# Editing a nanobody against a polyhydroxyalkanoic acid system protein

The target is a polyhydroxyalkanoic acid system protein from Planctomycetota.

Target sequence: MKKLEVRVPHELDREEMRRRINDGLEKARAEYGATVGPIQSHWEAEDRIRIMLTVMGMQFNGQIENMGKELVVQLDLPGMASLFASKIQSGIQERLGGLVGSQQA

Starting nanobody, numbered sequentially along the chain: QVQLQESGGGLVQPGGSLRLSCAASGFIDSIIDMRWYRQAPGEEREFVAFIFEVFGGTNYADSVKGRFTISRDNGKNTLYLQMNSLKPEDTAVYFCVATDARGRKSWGQGTQVTVSS

The predicted pose of the binder on its target:
């Protein structure tokens, strides 16, 4: 099992970051829910959310933590998914970079 | 920033086959999935098939399962839709769609498929 860590700097306060993370998850559920099954999430602490989903029979378990000036994403890559670690890491970086850098939308 | 061009459409009799192609160019590095949609006259656009860039995982609309196959050519940035056992109900303009990591979609211009006896 390979572990990925992605750090994304940001200037958002806690409340806005939480709102954007929740909104981003709802958009992901609308976009991919029929394809990858339920995207499960829960806040484990005020600034840490755990996200779980299944893709092609592989269970992915990750977390996003807001450290105040950056988001830290940790994701365990099961089985064959580890072969695509660089592409998965780049996708997470781009997605979260857009989430933290977007204007009000 | 991604340019998509479909080809391979045409007129075919019921029961026949066609293979659609979609050539992708431009900023293709951040594509995470590719899809086919279709739109018949007077209808809304309808999902047809989906493929993830990573793993090649696929999904299909129920109406085409078992008859249509989505695939990609390794190294050529080309998406395909093999359509077998075609029915008059499959008559539509077929669109290739790419989704990037930020969720932005790029659409092709479409290619007409007409299934007529």
């Amino acid at each position: 099992m390979k572990k990925l860590e992605v750090r994304v700097p940001h200037e958002l306060d806690r409340e806005e970051m939480r709102r954007r993370i929740n909104d981003g998850l709802e958009k992901a559920r609308a976009e991919y829910g029929a394809t990858v099954g339920p995207i499960q999430s829960h806040w484990e602490a005020e600034d840490r959310i755990r996200i779980m989903l299944t893709v092609m029979g592989m269970q992915f378990n990750g977390q996003i933590e807001n450290m105040g000036k950056e988001l830290v994403v940790q994701l365990d890559l099961p089985g064959m998914a580890s072969l695509f670690a660089s592409k998965i890491q780049s996708g997470i970086q781009e997605r979260l970079g857009g989430l933290v850098g977007s204007q009000q939308a | 920033q991604v340019q998509l061009q479909e080809s391979g459409g045409g007129l075919v009799q019921p029961g026949g086959s066609l293979r659609l192609s979609c050539a992708a160019s431009g900023f293709i590095d951040s594509i995470i999935d590719m899809r086919w949609y279709r739109q018949a006259p007077g209808e809304e656009r309808e999902f047809v098939a989906f493929i993830f860039e990573v793993f090649g995982g696929t999904n299909y609309a129920d109406s085409v399962k078992g008859r249509f196959t989505i695939s990609r050519d390794n190294g050529k940035n080309t998406l395909y839709l093999q359509m077998n056992s075609l029915k008059p109900e499959d008559t539509a303009v077929y669109f290739c769609v790419a989704t990037d990591a930020r969720g932005r979609k790029s659409w092709g211009q479409g290619t007409q498929v007409t299934v007529s006896s």

All structures and binding effects described here are computed predictions, not measurements.

1. The first candidate carries S30G, removing a CDR1 side chain that only grazes target E94. The predicted outcome is a loss of affinity, and the starting sequence remains the working design. No reliable bound structure emerges. So faint a contact hardly explains the loss, though glycine may make the loop more flexible and costlier to order.

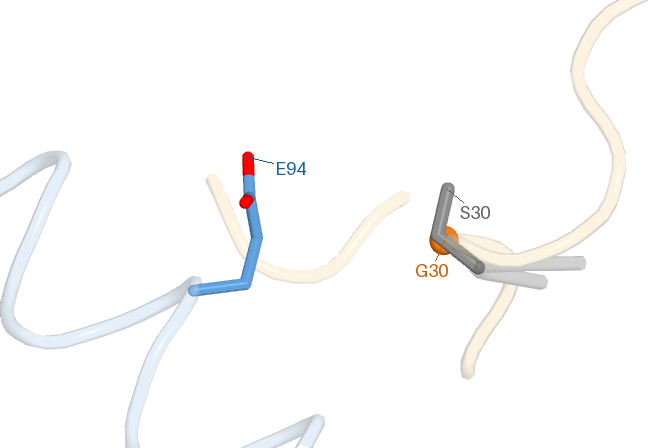
S30G beside target E94, with the old side chain in gray, the new residue in orange and the target in blue. Throughout, dashed lines are the polar contacts of just the one model drawn; some don't hold up in repeat predictions, and the text doesn't count them.

2. D29Q+K105H replaces a CDR1 aspartate that brushes target K87 and a CDR3 lysine that forms a salt bridge with target E31. Predicted binding is greatly reduced, and neither edit is kept. The nanobody cannot be placed with confidence. Histidine is shorter than lysine and mostly uncharged, so a broken bridge is a plausible cause, although D29Q may contribute.

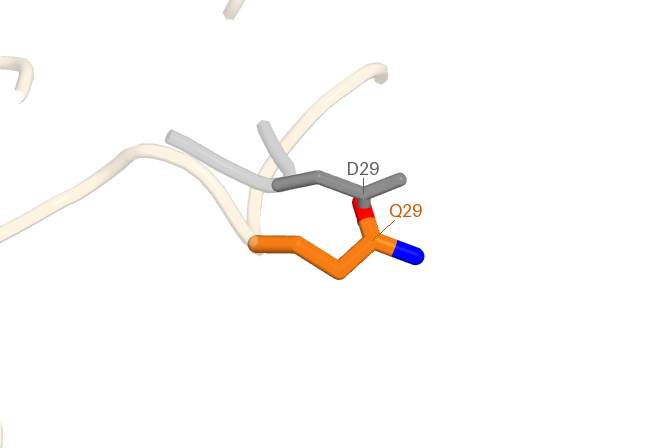
The D29Q edit, with no target residue near enough to be drawn.

3. F55I alters a CDR2 ring that rests on a hydrophobic patch of the target: M56, M58, F60, A81 and F84. The candidate is expected to bind about as well as the working design, which stays unchanged. Isoleucine packs against target V55 instead, while target T35 gains contact with binder N59 and loses it with binder F52. These exchanges may roughly cancel.

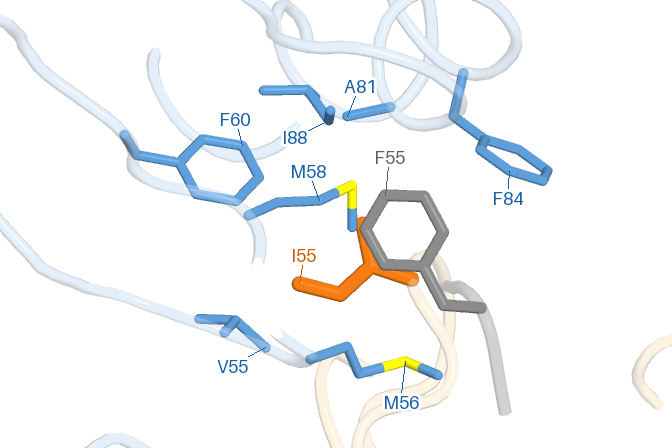
F55I among target V55, M56, M58, F60, A81, F84 and I88.

4. D29F+I32V changes CDR1 residues in marginal contact with target K87 and Y32, respectively. Versus the working design, the pair is predicted to bind far worse and is dropped. No dependable complex is available to explain why. A bulky ring in place of aspartate, or a shorter side chain at binder position 32, could disturb the loop's shape.

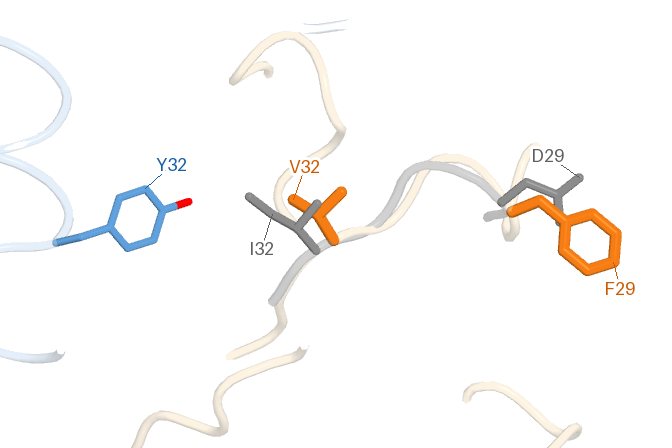
D29F+I32V laid onto the earlier design's pose, with target Y32.

5. D29G+A101I removes the aspartate near target K87 and enlarges a CDR3 alanine that lies against target G91 and E94, with a backbone hydrogen bond to target R95. Modelled binding is sharply reduced, so both edits are discarded. The bound arrangement is uncertain. Alanine can approach a helix closely where glycine leaves room, and branched isoleucine may not fit; a loosened CDR1 is another possibility.

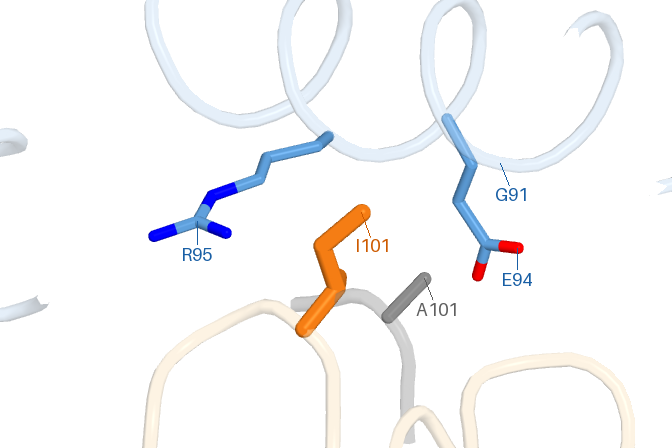
A101I against target G91, E94 and R95.

6. F50I+G57P edits CDR2, where the phenylalanine packs against target Y32 and T35 and the glycine just reaches target M56. Predicted affinity rises substantially, and this candidate becomes the working design. I50 keeps the ring's partners, while P57 settles against target T35 and M56. In CDR1, I31 gains a backbone hydrogen bond to target K87, and I32 and D33 now pack against target Y32. Binder F52 loses its packing with target T35, as does binder V54 with target K87. Proline may stiffen the loop while adding nonpolar surface, and the smaller I50 may allow closer seating, but their contributions cannot be separated.

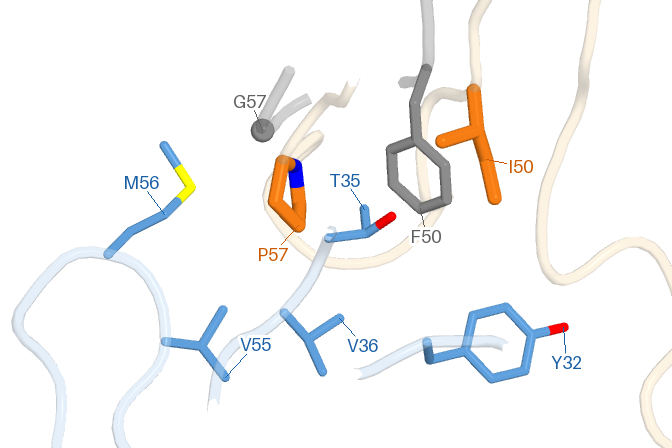
F50I+G57P with target Y32, T35, V36, V55 and M56.

7. F52M replaces a CDR2 ring that now contacts target Y32 and V36. The predicted outcome is a gain of affinity, and the edit joins the working design. Methionine holds both partners and also reaches target T35. Its flexible, unbranched chain probably follows this helical surface better than a rigid ring does.

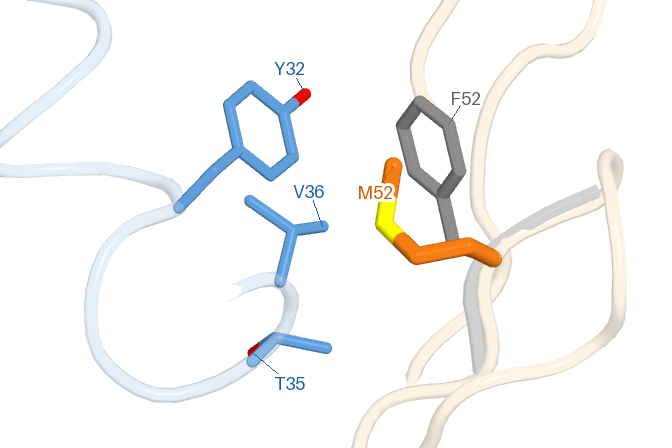
F52M beside target Y32, T35 and V36.

8. D33P+A101R changes the CDR1 aspartate that packs against and hydrogen-bonds to target Y32, along with the alanine seated at target G91, E94 and R95. Computed binding is much weaker, and the pair is set aside. No convincing binding mode appears. Proline lacks aspartate's polar group and constrains the backbone, while arginine may be too large for the alanine's site despite the nearby glutamate.

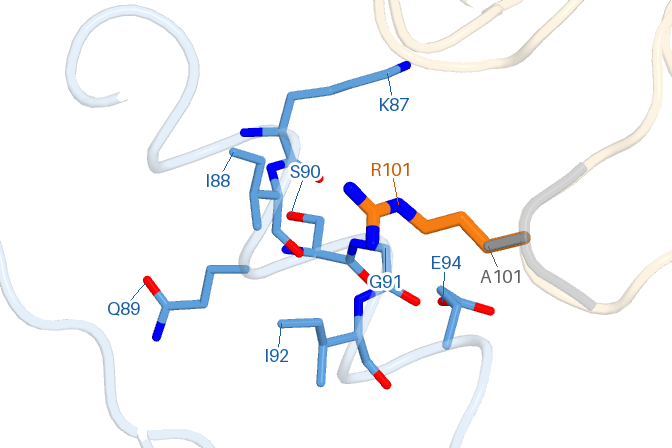
A101R laid onto the earlier design's pose, with target residues including K87, S90, G91 and E94.

9. V54I lengthens a CDR2 side chain lying against target F84 and I88. The target is expected to be bound about as well as before, so the working design keeps valine. Isoleucine retains those contacts and adds target K87. The site appears to accept a slightly larger hydrophobic residue without rewarding it.

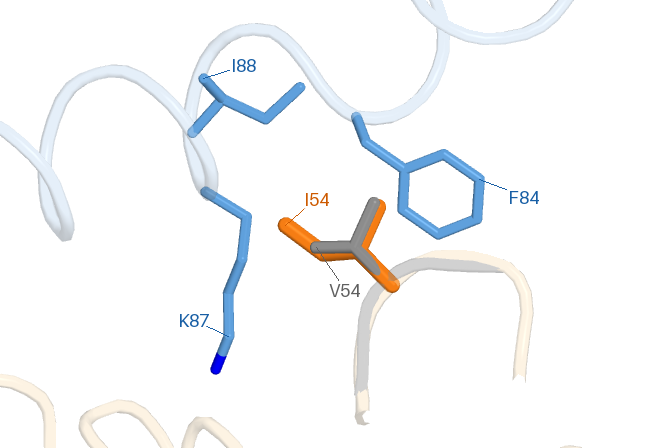
V54I with target F84, K87 and I88.

10. S30T+F55S alters a serine at the fringe of target K87 and the ring covering target M58, F60, A81 and F84. Against the working design, this candidate is predicted to bind far worse and is not retained. Its contacts cannot be assigned reliably. A small, polar serine would cover the hydrophobic patch poorly, which seems the likelier cause, though S30T is not tested alone.

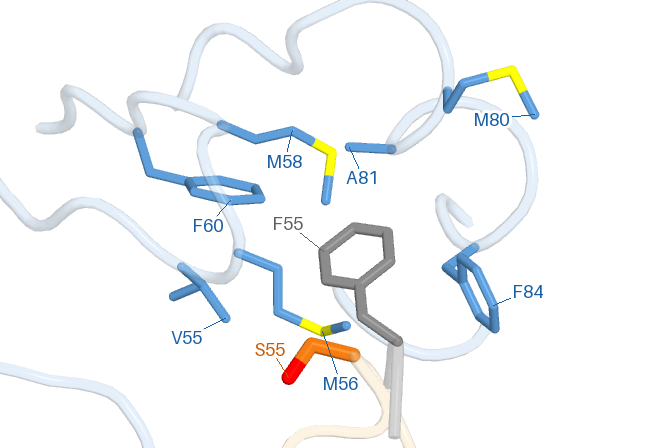
F55S laid onto the earlier design's pose, with target residues including M58, F60, A81 and F84.

11. I31K puts a positive charge on a CDR1 residue that makes a backbone hydrogen bond to target K87. Following the edit, modelled binding is severely reduced, and isoleucine stays. No well-defined complex results. A backbone bond does not itself require isoleucine, so the loss may reflect repulsion from target K87 or a change in the loop's conformation.

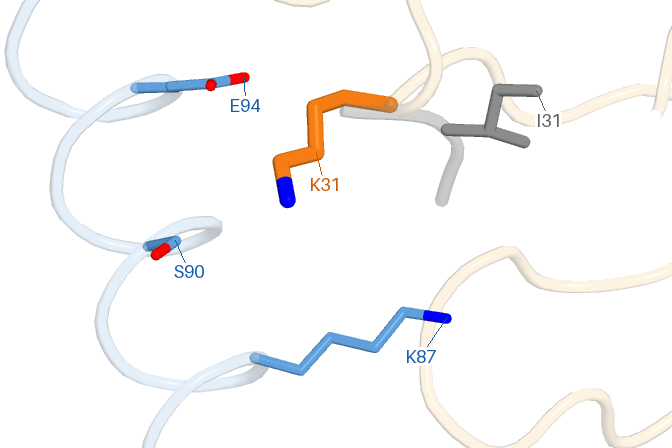
I31K near target K87, S90 and E94.

12. E53L+N59I makes two polar CDR2 residues hydrophobic: the glutamate lies against target K87, and the asparagine against target A34 and T35. Predicted affinity falls steeply, and the working design stands. The candidate's placement is unresolved. Losing a negative charge beside the target lysine could matter, as could crowding the helix with a branched side chain.

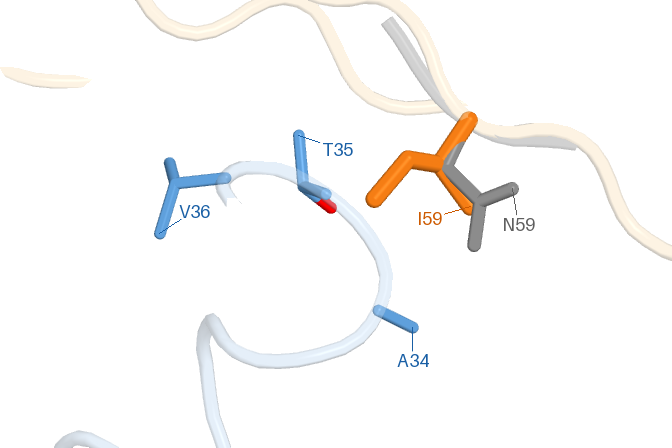
N59I laid onto the earlier design's pose, with target A34, T35 and V36.

13. I50N+R102S replaces the isoleucine on target Y32 and T35, together with a CDR3 arginine. That arginine packs against target E94 and G98 and holds E94 through a salt bridge and a hydrogen bond to its backbone. The predicted outcome is a loss of affinity, and both edits are left behind. N50 hydrogen-bonds to target T35, and S102 touches and hydrogen-bonds to target E94. Binder D33, however, loses its hydrogen bond to target Y32, and binder D100 sits near the like-charged target E94. The new polar contacts apparently do not repay the lost packing and charge pairing.

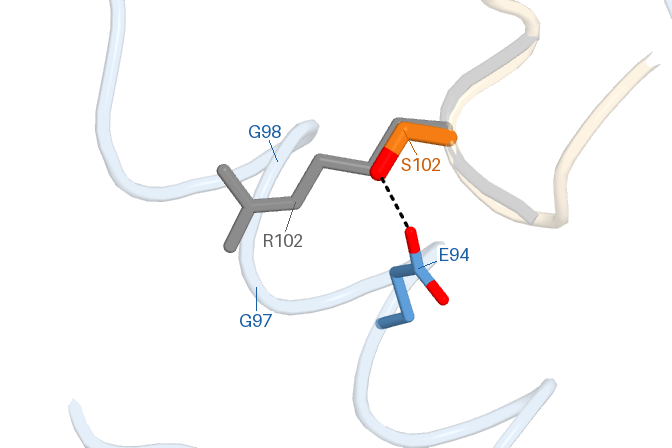
R102S with target E94, G97 and G98.

14. R35I+K105I removes the CDR1 arginine and CDR3 lysine that each form a salt bridge with target E31; the arginine also packs against it. Binding is predicted to weaken greatly, so the charged residues remain. No trustworthy bound structure is obtained. Isoleucine cannot pair with glutamate, and the target's negative charge would probably be left uncompensated near binder D33.

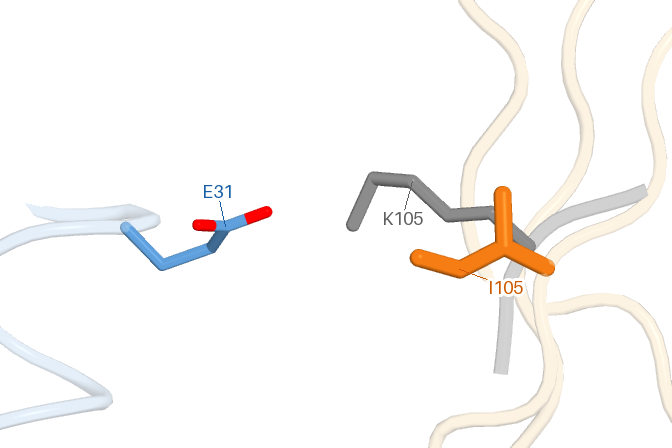
K105I laid onto the earlier design's pose, with target E31.

15. F55I+T99S changes the ring on target M58, F60, A81 and F84, plus a CDR3 threonine that skims target Y32. The candidate is expected to bind better than the working design and takes its place. I55 contacts target V55, M56, M58, F60 and F84, while S99 remains peripheral. Isoleucine engages much more of the patch than in candidate 3, perhaps because the intervening CDR2 edits position it differently. A contribution from T99S cannot be excluded.

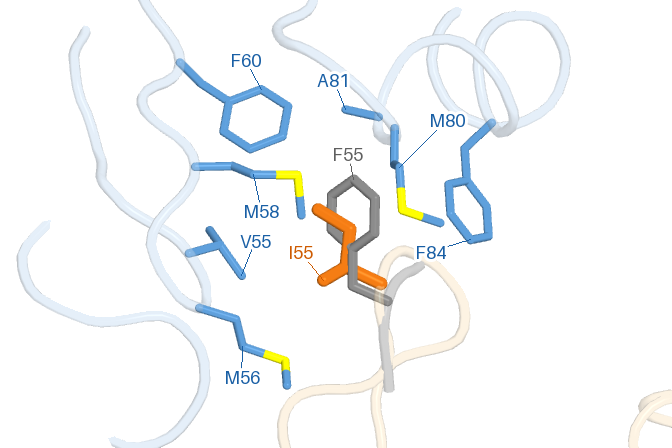
F55I among target V55, M56, M58, F60, M80, A81 and F84.

16. D29S replaces a CDR1 aspartate that now makes a backbone hydrogen bond to target K87. Modelled binding is essentially unaltered, and the edit is not adopted. Serine preserves the bond, suggesting that backbone position matters more here than negative charge.

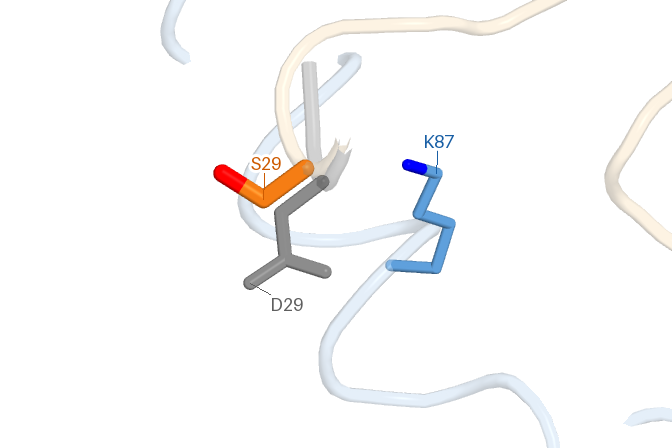
D29S beside target K87.

The best design overall is candidate 15, which carries F50I+F52M+F55I+G57P+T99S. It is predicted to bind far better than the starting nanobody, and its interface is modelled with confidence.

Final sequence: QVQLQESGGGLVQPGGSLRLSCAASGFIDSIIDMRWYRQAPGEEREFVAIIMEVIGPTNYADSVKGRFTISRDNGKNTLYLQMNSLKPEDTAVYFCVASDARGRKSWGQGTQVTVSS

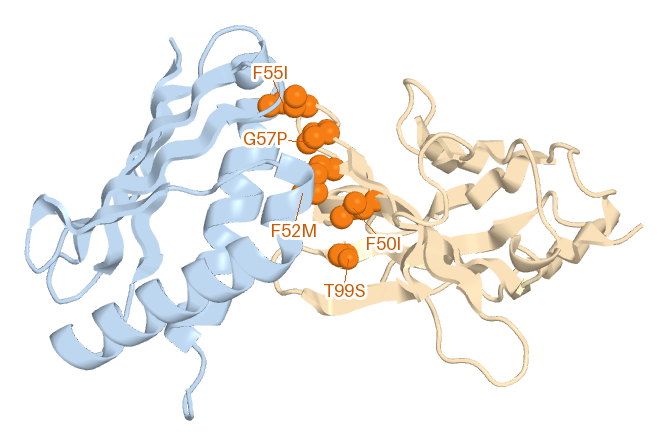
The whole final complex, with the target in pale blue, the binder in pale orange and side chains that differ from the start as orange spheres.

The predictions favor a closely fitted, nonaromatic hydrophobic surface on CDR2. Binder I50 and M52 cover the target helix around Y32 and T35, and binder P57 spans target T35 and M56. Valine or isoleucine at binder position 54 meets target F84 and I88, while binder I55 occupies the patch around target M58 and F60.

Around this core, they favor binder R35 and K105 paired with target E31, binder R102 with target E94, and binder D33 hydrogen-bonded to target Y32. A small residue at binder position 101 appears to suit target G91, and the CDR1 backbone should stay within reach of target K87.

The clearest edits to avoid are S30G and I31K, each predicted to weaken binding alone. Paired edits also argue, less specifically, against polar residues at binder positions 50 and 55, bulk at 101, making both 53 and 59 hydrophobic, and removing the positive charges that face the target's glutamates.